A serine at the start of a helix, flanked by an aspartate and a methionine, marks this site on an acyl carrier protein from Pseudomonadota. In this family, that serine normally bears the phosphopantetheine arm that holds acyl chains.

The target sequence is: MNARDPVELARAALLGVAPDLAGERIEPDTPFRDQFDFDSMDFMHFVAGLAKTTGLDIPERDYPRLQSLRDCARYLEEHGWRAA

We begin with a helical minibinder of 67 residues: MSIEEEIKELFKEVQRAYEEAKKDPRKYKKLKEMRDKLFDFVMENGASPELFKKVVELAKKVYELLR

Modelled complex:
């Protein structure tokens, strides 16, 4: 999958926060907190990285919509991110 | 007690725990747990934009103390 795929962008941002997940299977529809040890600061650093990569402004009220790879991909698509 | 009132109560508890931990690093683990409890509650239930922003700011402040 290419780097412009919103699932892959979310995955890359996740690996930026938790590089030890490289090579691990990450279930796209399962919340991060239900799959691995991911505290509130890990999540906030993840969102900051995602926003930086995509150029989106992600307000705190939207954080609940970003709890899994699939949720993040849907959010990115809804907010104007596209593979091309 | 409403969701917003419960968030505000948890917020005050984290603020108090933060001040205690500044004086006693043995309290860092409990403070971290309380920060995460507050954040998780807001994530699960939602909050007004202003309150959510305050929660995120407090969580970051706690992070700076604990790192």
């Amino acid at each position: 999958m290419n780097a412009r795929d919103p699932v892959e962008l979310a995955r890359a941002a996740l690996l930026g926060v938790a590089p030890d997940l490289a090579g691990e299977r990450i279930e796209p529809d399962t919340p991060f907190r239900d799959q691995f040890d991911f505290d509130s600061m890990d999540f906030m650093h993840f969102v900051a990285g995602l926003a930086k990569t995509t150029g989106l402004d992600i307000p705190e009220r939207d954080y609940p919509r970003l709890q899994s790879l699939r949720d993040c991909a849907r959010y990115l698509e809804e907010h104007g991110w596209r593979a091309a | 007690m409403s969701i917003e009132e419960e968030i505000k109560e948890l917020f005050k508890e984290v603020q108090r725990a933060y001040e205690e931990a500044k004086k006693d690093p043995r309290k860092y683990k409990k403070l971290k747990e309380m920060r995460d409890k507050l954040f998780d509650f807001v994530m699960e239930n939602g909050a007004s934009p202003e309150l959510f922003k305050k929660v995120v700011e407090l969580a970051k402040k706690v992070y700076e103390l604990l790192r």

Each effect reflects a model's rating of a predicted interface, so structures and outcomes are computed, not measured. Every mutant is made from, and compared with, the parent sequence, meaning the best design so far.

Take V to I at position 56, on binder helix 3, where the valine rests against target M44, E60 and Y63. Does this substitution tend to improve or spoil binding?

Result: It is predicted to spoil it badly. Isoleucine meets the same residues, but binder F39 loses target Y63 and binder K53 loses target E60. The extra carbon may wedge the surfaces apart.

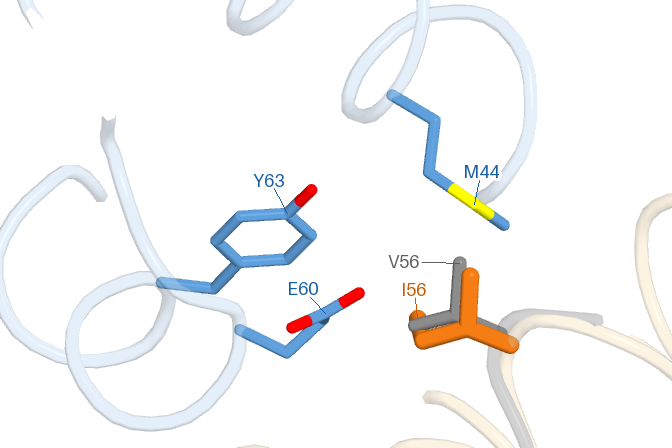
V to I at position 56, with the old side chain gray, the new one orange, and target M44, E60 and Y63 blue. The close-ups each come from a single predicted structure, whose polar contacts are dashed; some don't hold up in repeat predictions, and the text doesn't count them.

On helix 2, pair R to N at position 35 with M to I at position 43. The arginine forms a salt bridge with target D39 and a hydrogen bond with S40, while the methionine lies across target F43, Y63, P64 and Q67. Would ordering this mutant give us a better binder?

Result: No, a far worse one, by prediction. N35 gives up the bridge and only grazes target S40, I43 misses target F43, and helix 3 sheds contacts too. Shorter reach at either position could be responsible.

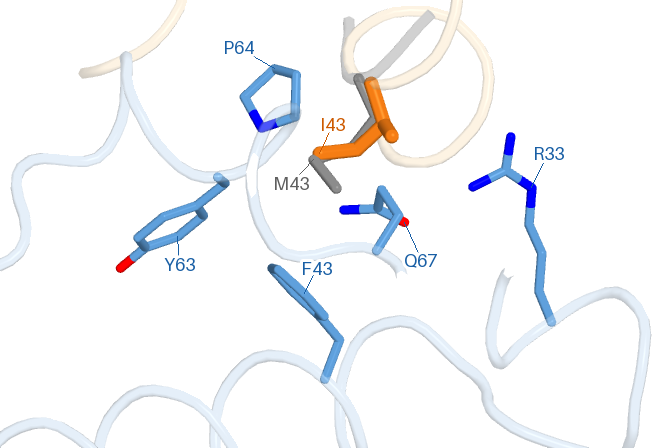
M to I at position 43, with target R33, F43, Y63, P64 and Q67.

Now change only that methionine, the neighbor of target F43, Y63, P64 and Q67. How does M to D at position 43 look for binding?

Result: Very poor; predicted binding deteriorates sharply. The model cannot place the binder reliably, probably because a short, charged side chain is costly to bury against aromatic rings and proline.

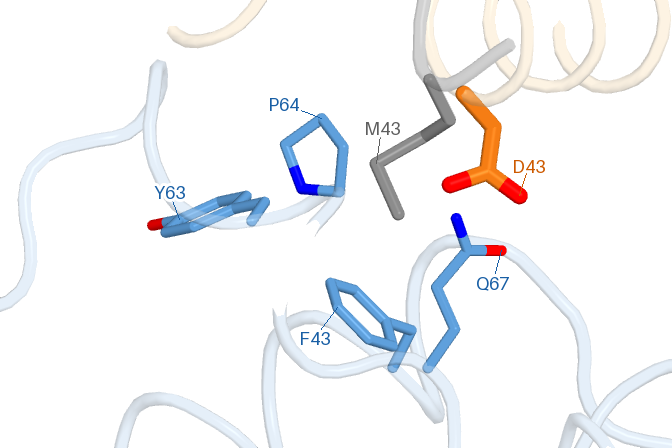
M to D at position 43, laid onto the parent's pose, with target F43, Y63, P64 and Q67.

Binder F39, a turn away on helix 2, sits among target S40, F43, M44 and Y63. Does V in its place, F to V at position 39, help or harm binding?

Result: It does great harm to modelled binding. No dependable arrangement of the complex emerges, which suggests that valine cannot fill the space the ring leaves.

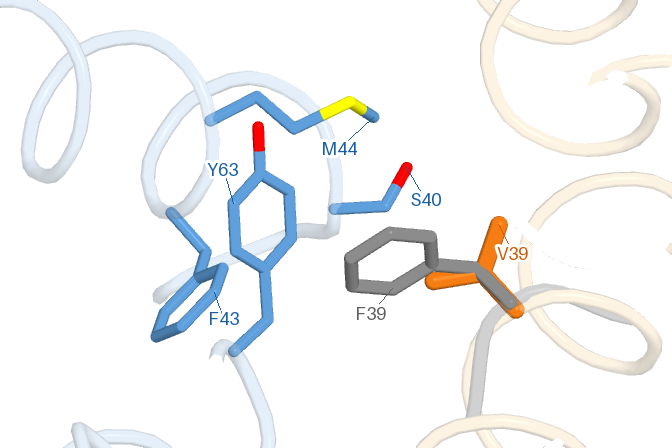
F to V at position 39, laid onto the parent's pose, with target S40, F43, M44 and Y63.

Consider R to E at position 35 with D to V at position 40. The arginine engages target D39 and S40, and the aspartate, also on helix 2, forms a salt bridge with target R33. Would we get a better binder?

Result: No, the prediction is a worse binder. E35 keeps a hydrogen bond to target S40 and V40 touches target R33, but the salt bridges go, and binder F39 and F52 lose target Y63. An acid near target D39 is a plausible cause, though the substitutions are not separated.

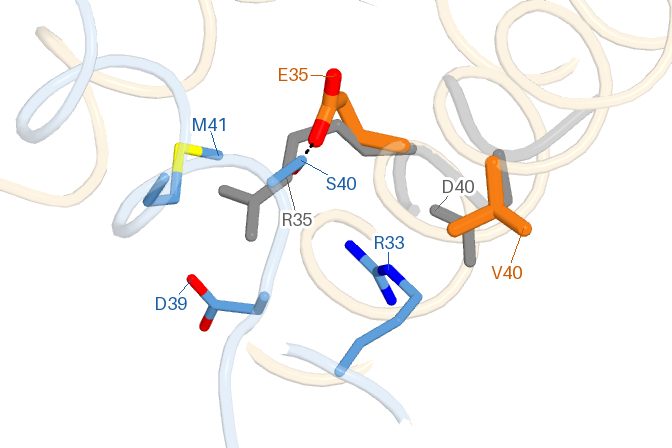
R to E at position 35 and D to V at position 40, with target R33, D39, S40 and M41.

Return to the binder ring that meets target S40, F43, M44 and Y63. How does F to K at position 39 look?

Result: Poor; computed binding falls steeply. The binder finds no convincing position, presumably because lysine brings a charge into a largely nonpolar patch.

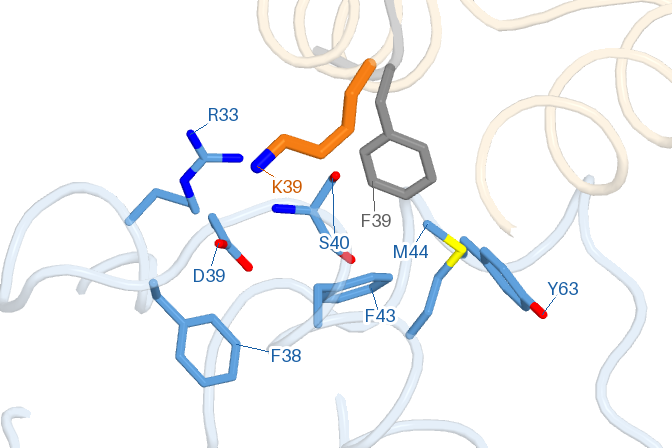
F to K at position 39, laid onto the parent's pose, with target residues including S40, F43, M44 and Y63.

On helix 3, combine F to Y at position 52 with Y to A at position 63. Binder F52 contacts target E60, R61, Y63 and P64, and the binder's own Y63 covers target M41 and H45. Does the pair tend to improve or spoil binding?

Result: It is expected to spoil it severely. With no trustworthy complex to inspect, we cannot tell whether the added hydroxyl, the deleted ring or both are to blame.

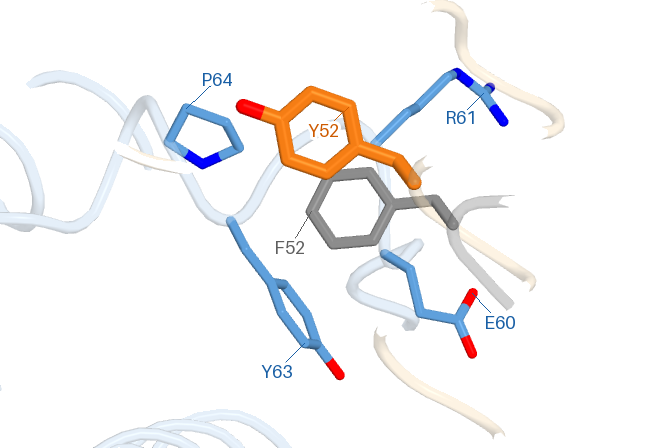
F to Y at position 52, with target E60, R61, Y63 and P64.

Try D to N at position 40, where the binder's aspartate pairs with target R33. Would ordering this give us a better binder than we have?

Result: Yes, a better binder is predicted, and it becomes the parent sequence. N40 still lies against target R33, and binder E44 now supplies the salt bridge. The neutral amide may free the arginine to pair with a better placed acid.

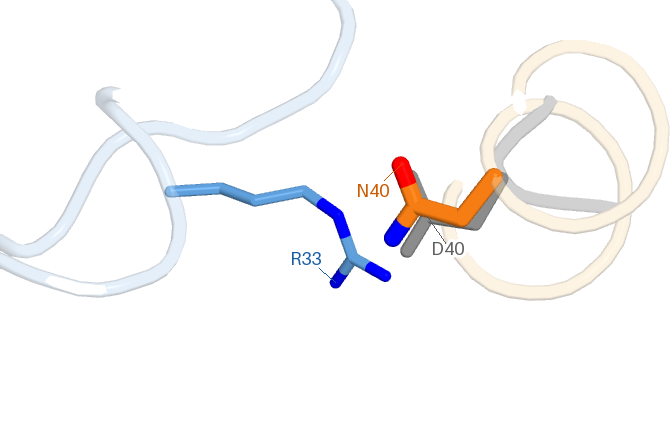
D to N at position 40, with target R33.

In the new parent sequence, binder F39 still nestles among target S40, F43, M44 and Y63. How does F to W at position 39 look for binding?

Result: Poor; predicted binding is much weaker. Tryptophan keeps those neighbors, and binder K60 gains a salt bridge to target E60. However, binder D36 loses its hydrogen bonds to target S40, and binder M43 leaves target F43. The larger ring seems to displace its surroundings.

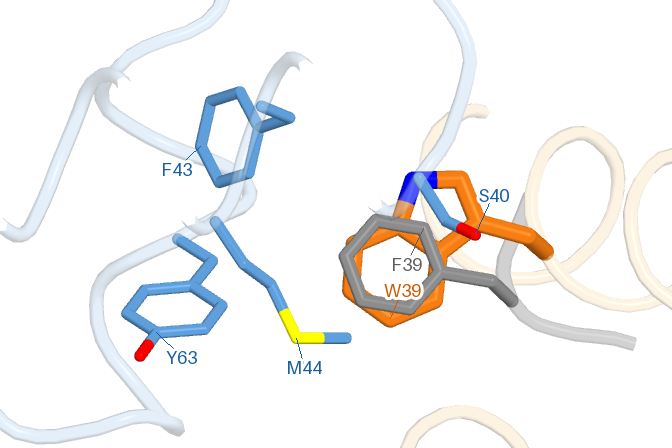
F to W at position 39, with target S40, F43, M44 and Y63.

Binder Y63 leans on target M41 and H45. Does Y to F at position 63 improve binding or spoil it?

Result: It seems to do neither in the model, so the parent sequence stays. Phenylalanine keeps the same contacts, implying that the hydroxyl adds little.

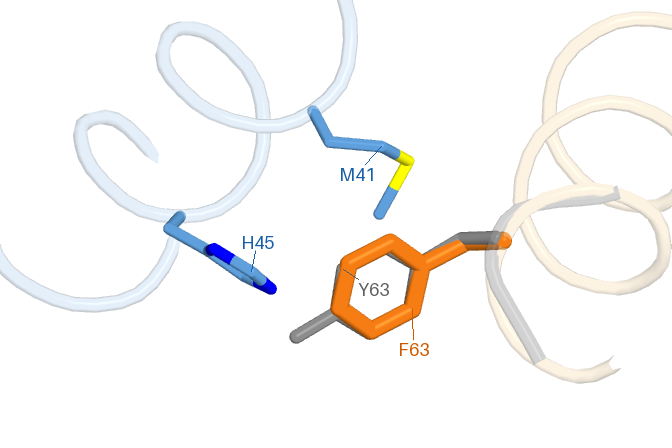
Y to F at position 63, with target M41 and H45.

Binder V56 now touches target M44 and E60. Would V to A at position 56 give us a better binder?

Result: No, a much worse one is expected. The model settles on no reliable complex, perhaps because alanine leaves a gap beside target M44.

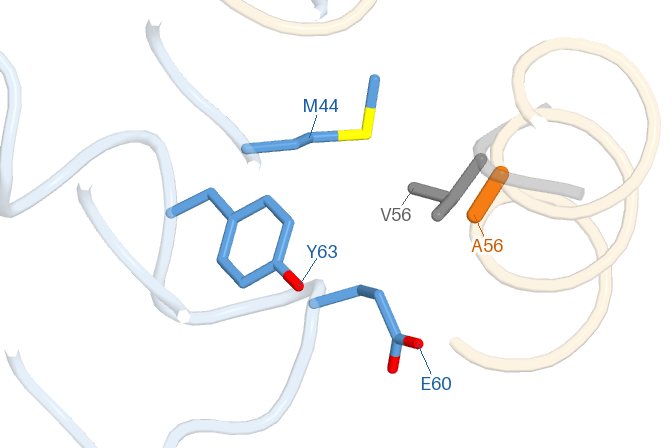
V to A at position 56, laid onto the parent's pose, with target M44, E60 and Y63.

Early in helix 3, binder P49 contacts target R61, and binder K53 contacts target E60. How do P to D at position 49 and K to G at position 53 look together?

Result: Unremarkable, with predicted binding about unchanged, and neither is kept. D49 forms a salt bridge with target R61, while G53 hardly reaches target E60. A gain may offset a loss, or both may be minor.

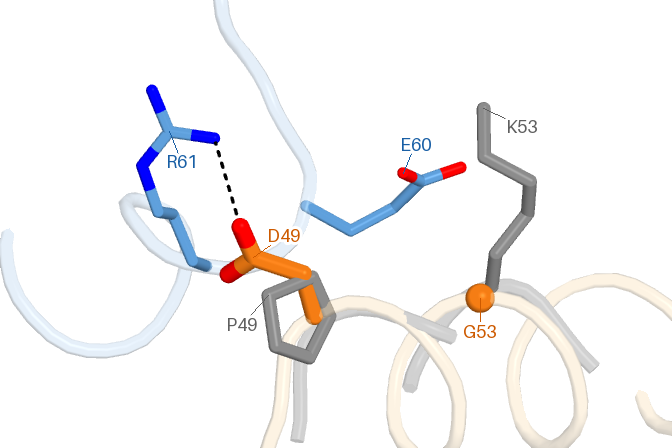
P to D at position 49 and K to G at position 53, with target E60 and R61.

Take F to Y at position 39 with E to F at position 44. The original ring sits against target S40, F43, M44 and Y63, and the glutamate, on helix 2, bridges to target R33. Do these substitutions tend to improve or spoil binding?

Result: They spoil computed binding drastically, leaving the binder's placement uncertain. Burying a hydroxyl, removing the salt bridge or both could explain it.

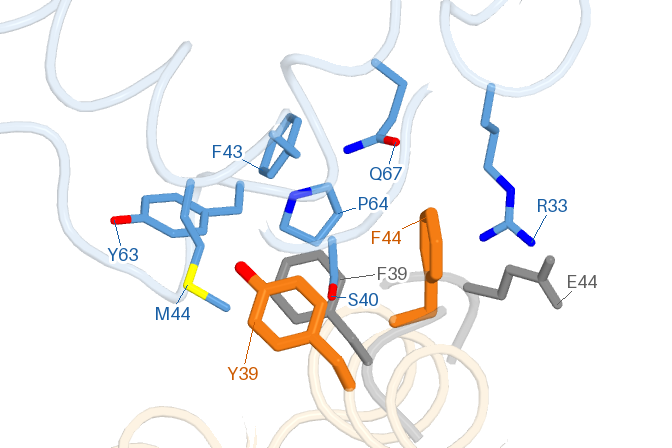
F to Y at position 39 and E to F at position 44, with target residues including R33, S40, F43, M44 and Y63.

Now change only the binder proline beside target R61. Would ordering P to S at position 49 give us a better binder?

Result: No, an equivalent one by prediction, and proline stays. Serine hydrogen bonds to target R61, but such a bond at the rim probably gains little over one to water.

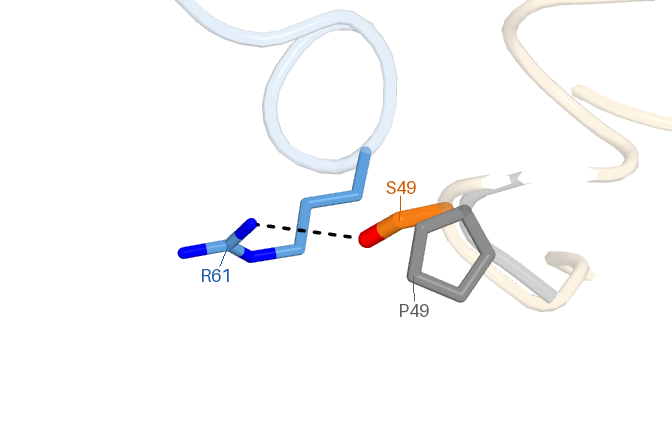
P to S at position 49, with target R61.

Look again at the binder valine against target M44 and E60. How does V to F at position 56 look for binding?

Result: Poor; modelled binding deteriorates greatly. The ring touches target E60 and Y63 but misses M44, and binder F39 and F52 both lose target Y63. Its bulk likely crowds them out.

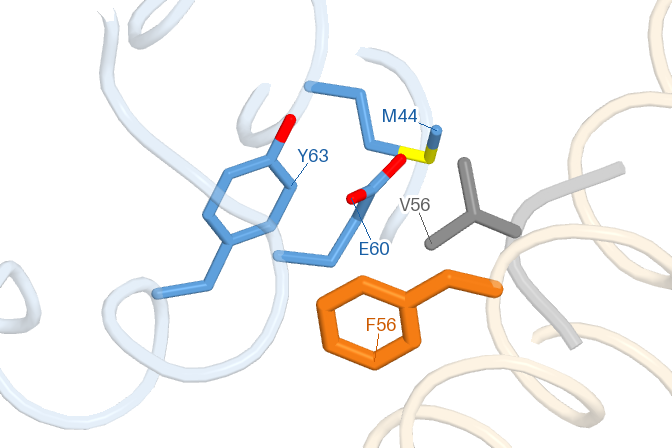
V to F at position 56, with target M44, E60 and Y63.

Combine E to D at position 44 with A to V at position 59. The glutamate pairs with target R33, and the alanine, on helix 3, just brushes target M41 and M44. Does this improve or spoil binding?

Result: It is predicted to improve it, and both substitutions enter the parent sequence. D44 keeps the salt bridge, while V59 settles against both methionines. Fuller nonpolar packing is an appealing explanation, but the shorter acid may also contribute.

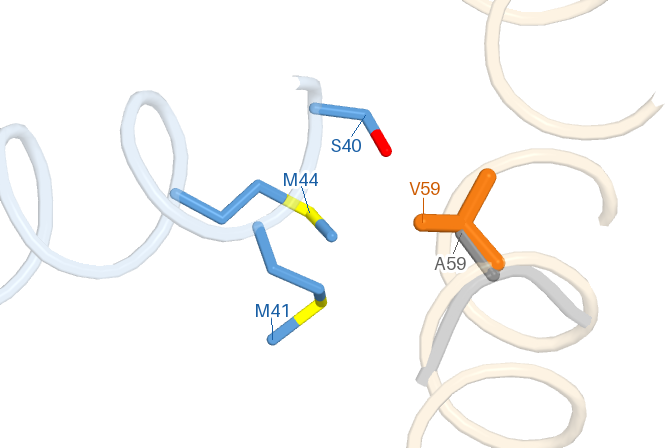
A to V at position 59, with target S40, M41 and M44.

In this parent sequence, binder Y63 rests on target M41. Would Y to M at position 63 give us a better binder?

Result: No, the model expects an equivalent one, so tyrosine stays. Methionine reaches target M41 and M44, and binder V56 gains target Y63, but binder V59 loses target M41 and binder K60 loses target M44. The packing appears merely redistributed.

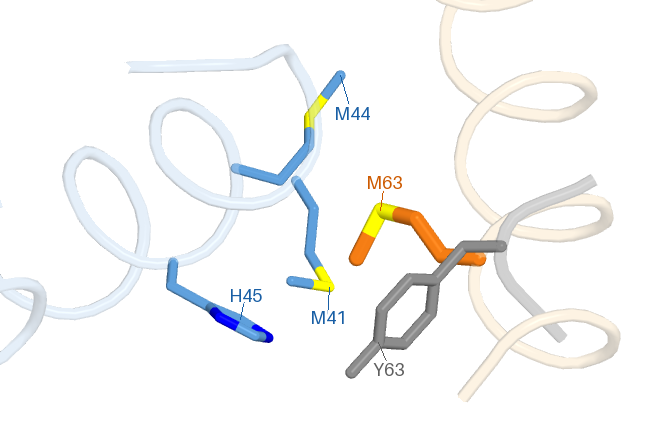
Y to M at position 63, with target M41, M44 and H45.

The best design overall carries D to N at position 40, E to D at position 44 and A to V at position 59. It is predicted to bind far better than the starting design, with a confidently modelled interface.

Its sequence is: MSIEEEIKELFKEVQRAYEEAKKDPRKYKKLKEMRDKLFNFVMDNGASPELFKKVVELVKKVYELLR

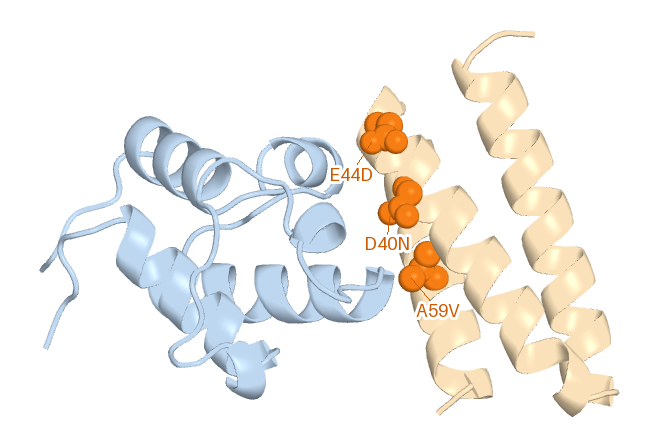
The final complex, with the target pale blue, the binder pale orange and the side chains changed from the start as orange spheres.

What, then, does this target want? The predictions favor a closely fitted nonpolar center: binder F39 against target S40, F43 and M44, binder M43 across target F43, Y63, P64 and Q67, and binder V56 against target M44 and E60. Binder F52 lies alongside, on target Y63 and P64, though it is never changed alone. Near target M41, the favored design has valine at binder position 59, and position 63 accepts tyrosine, phenylalanine or methionine.

Around that center, the favored design sets binder K32 and R35 against target D39 and hydrogen bonds binder D36 to target S40. It meets target R33 with a neutral amide at position 40 and an acid at position 44, while position 49 is tolerant. The predictions argue against shrinking or enlarging binder F39 or V56, against charge at positions 39 and 43, and, more tentatively, against giving up binder R35.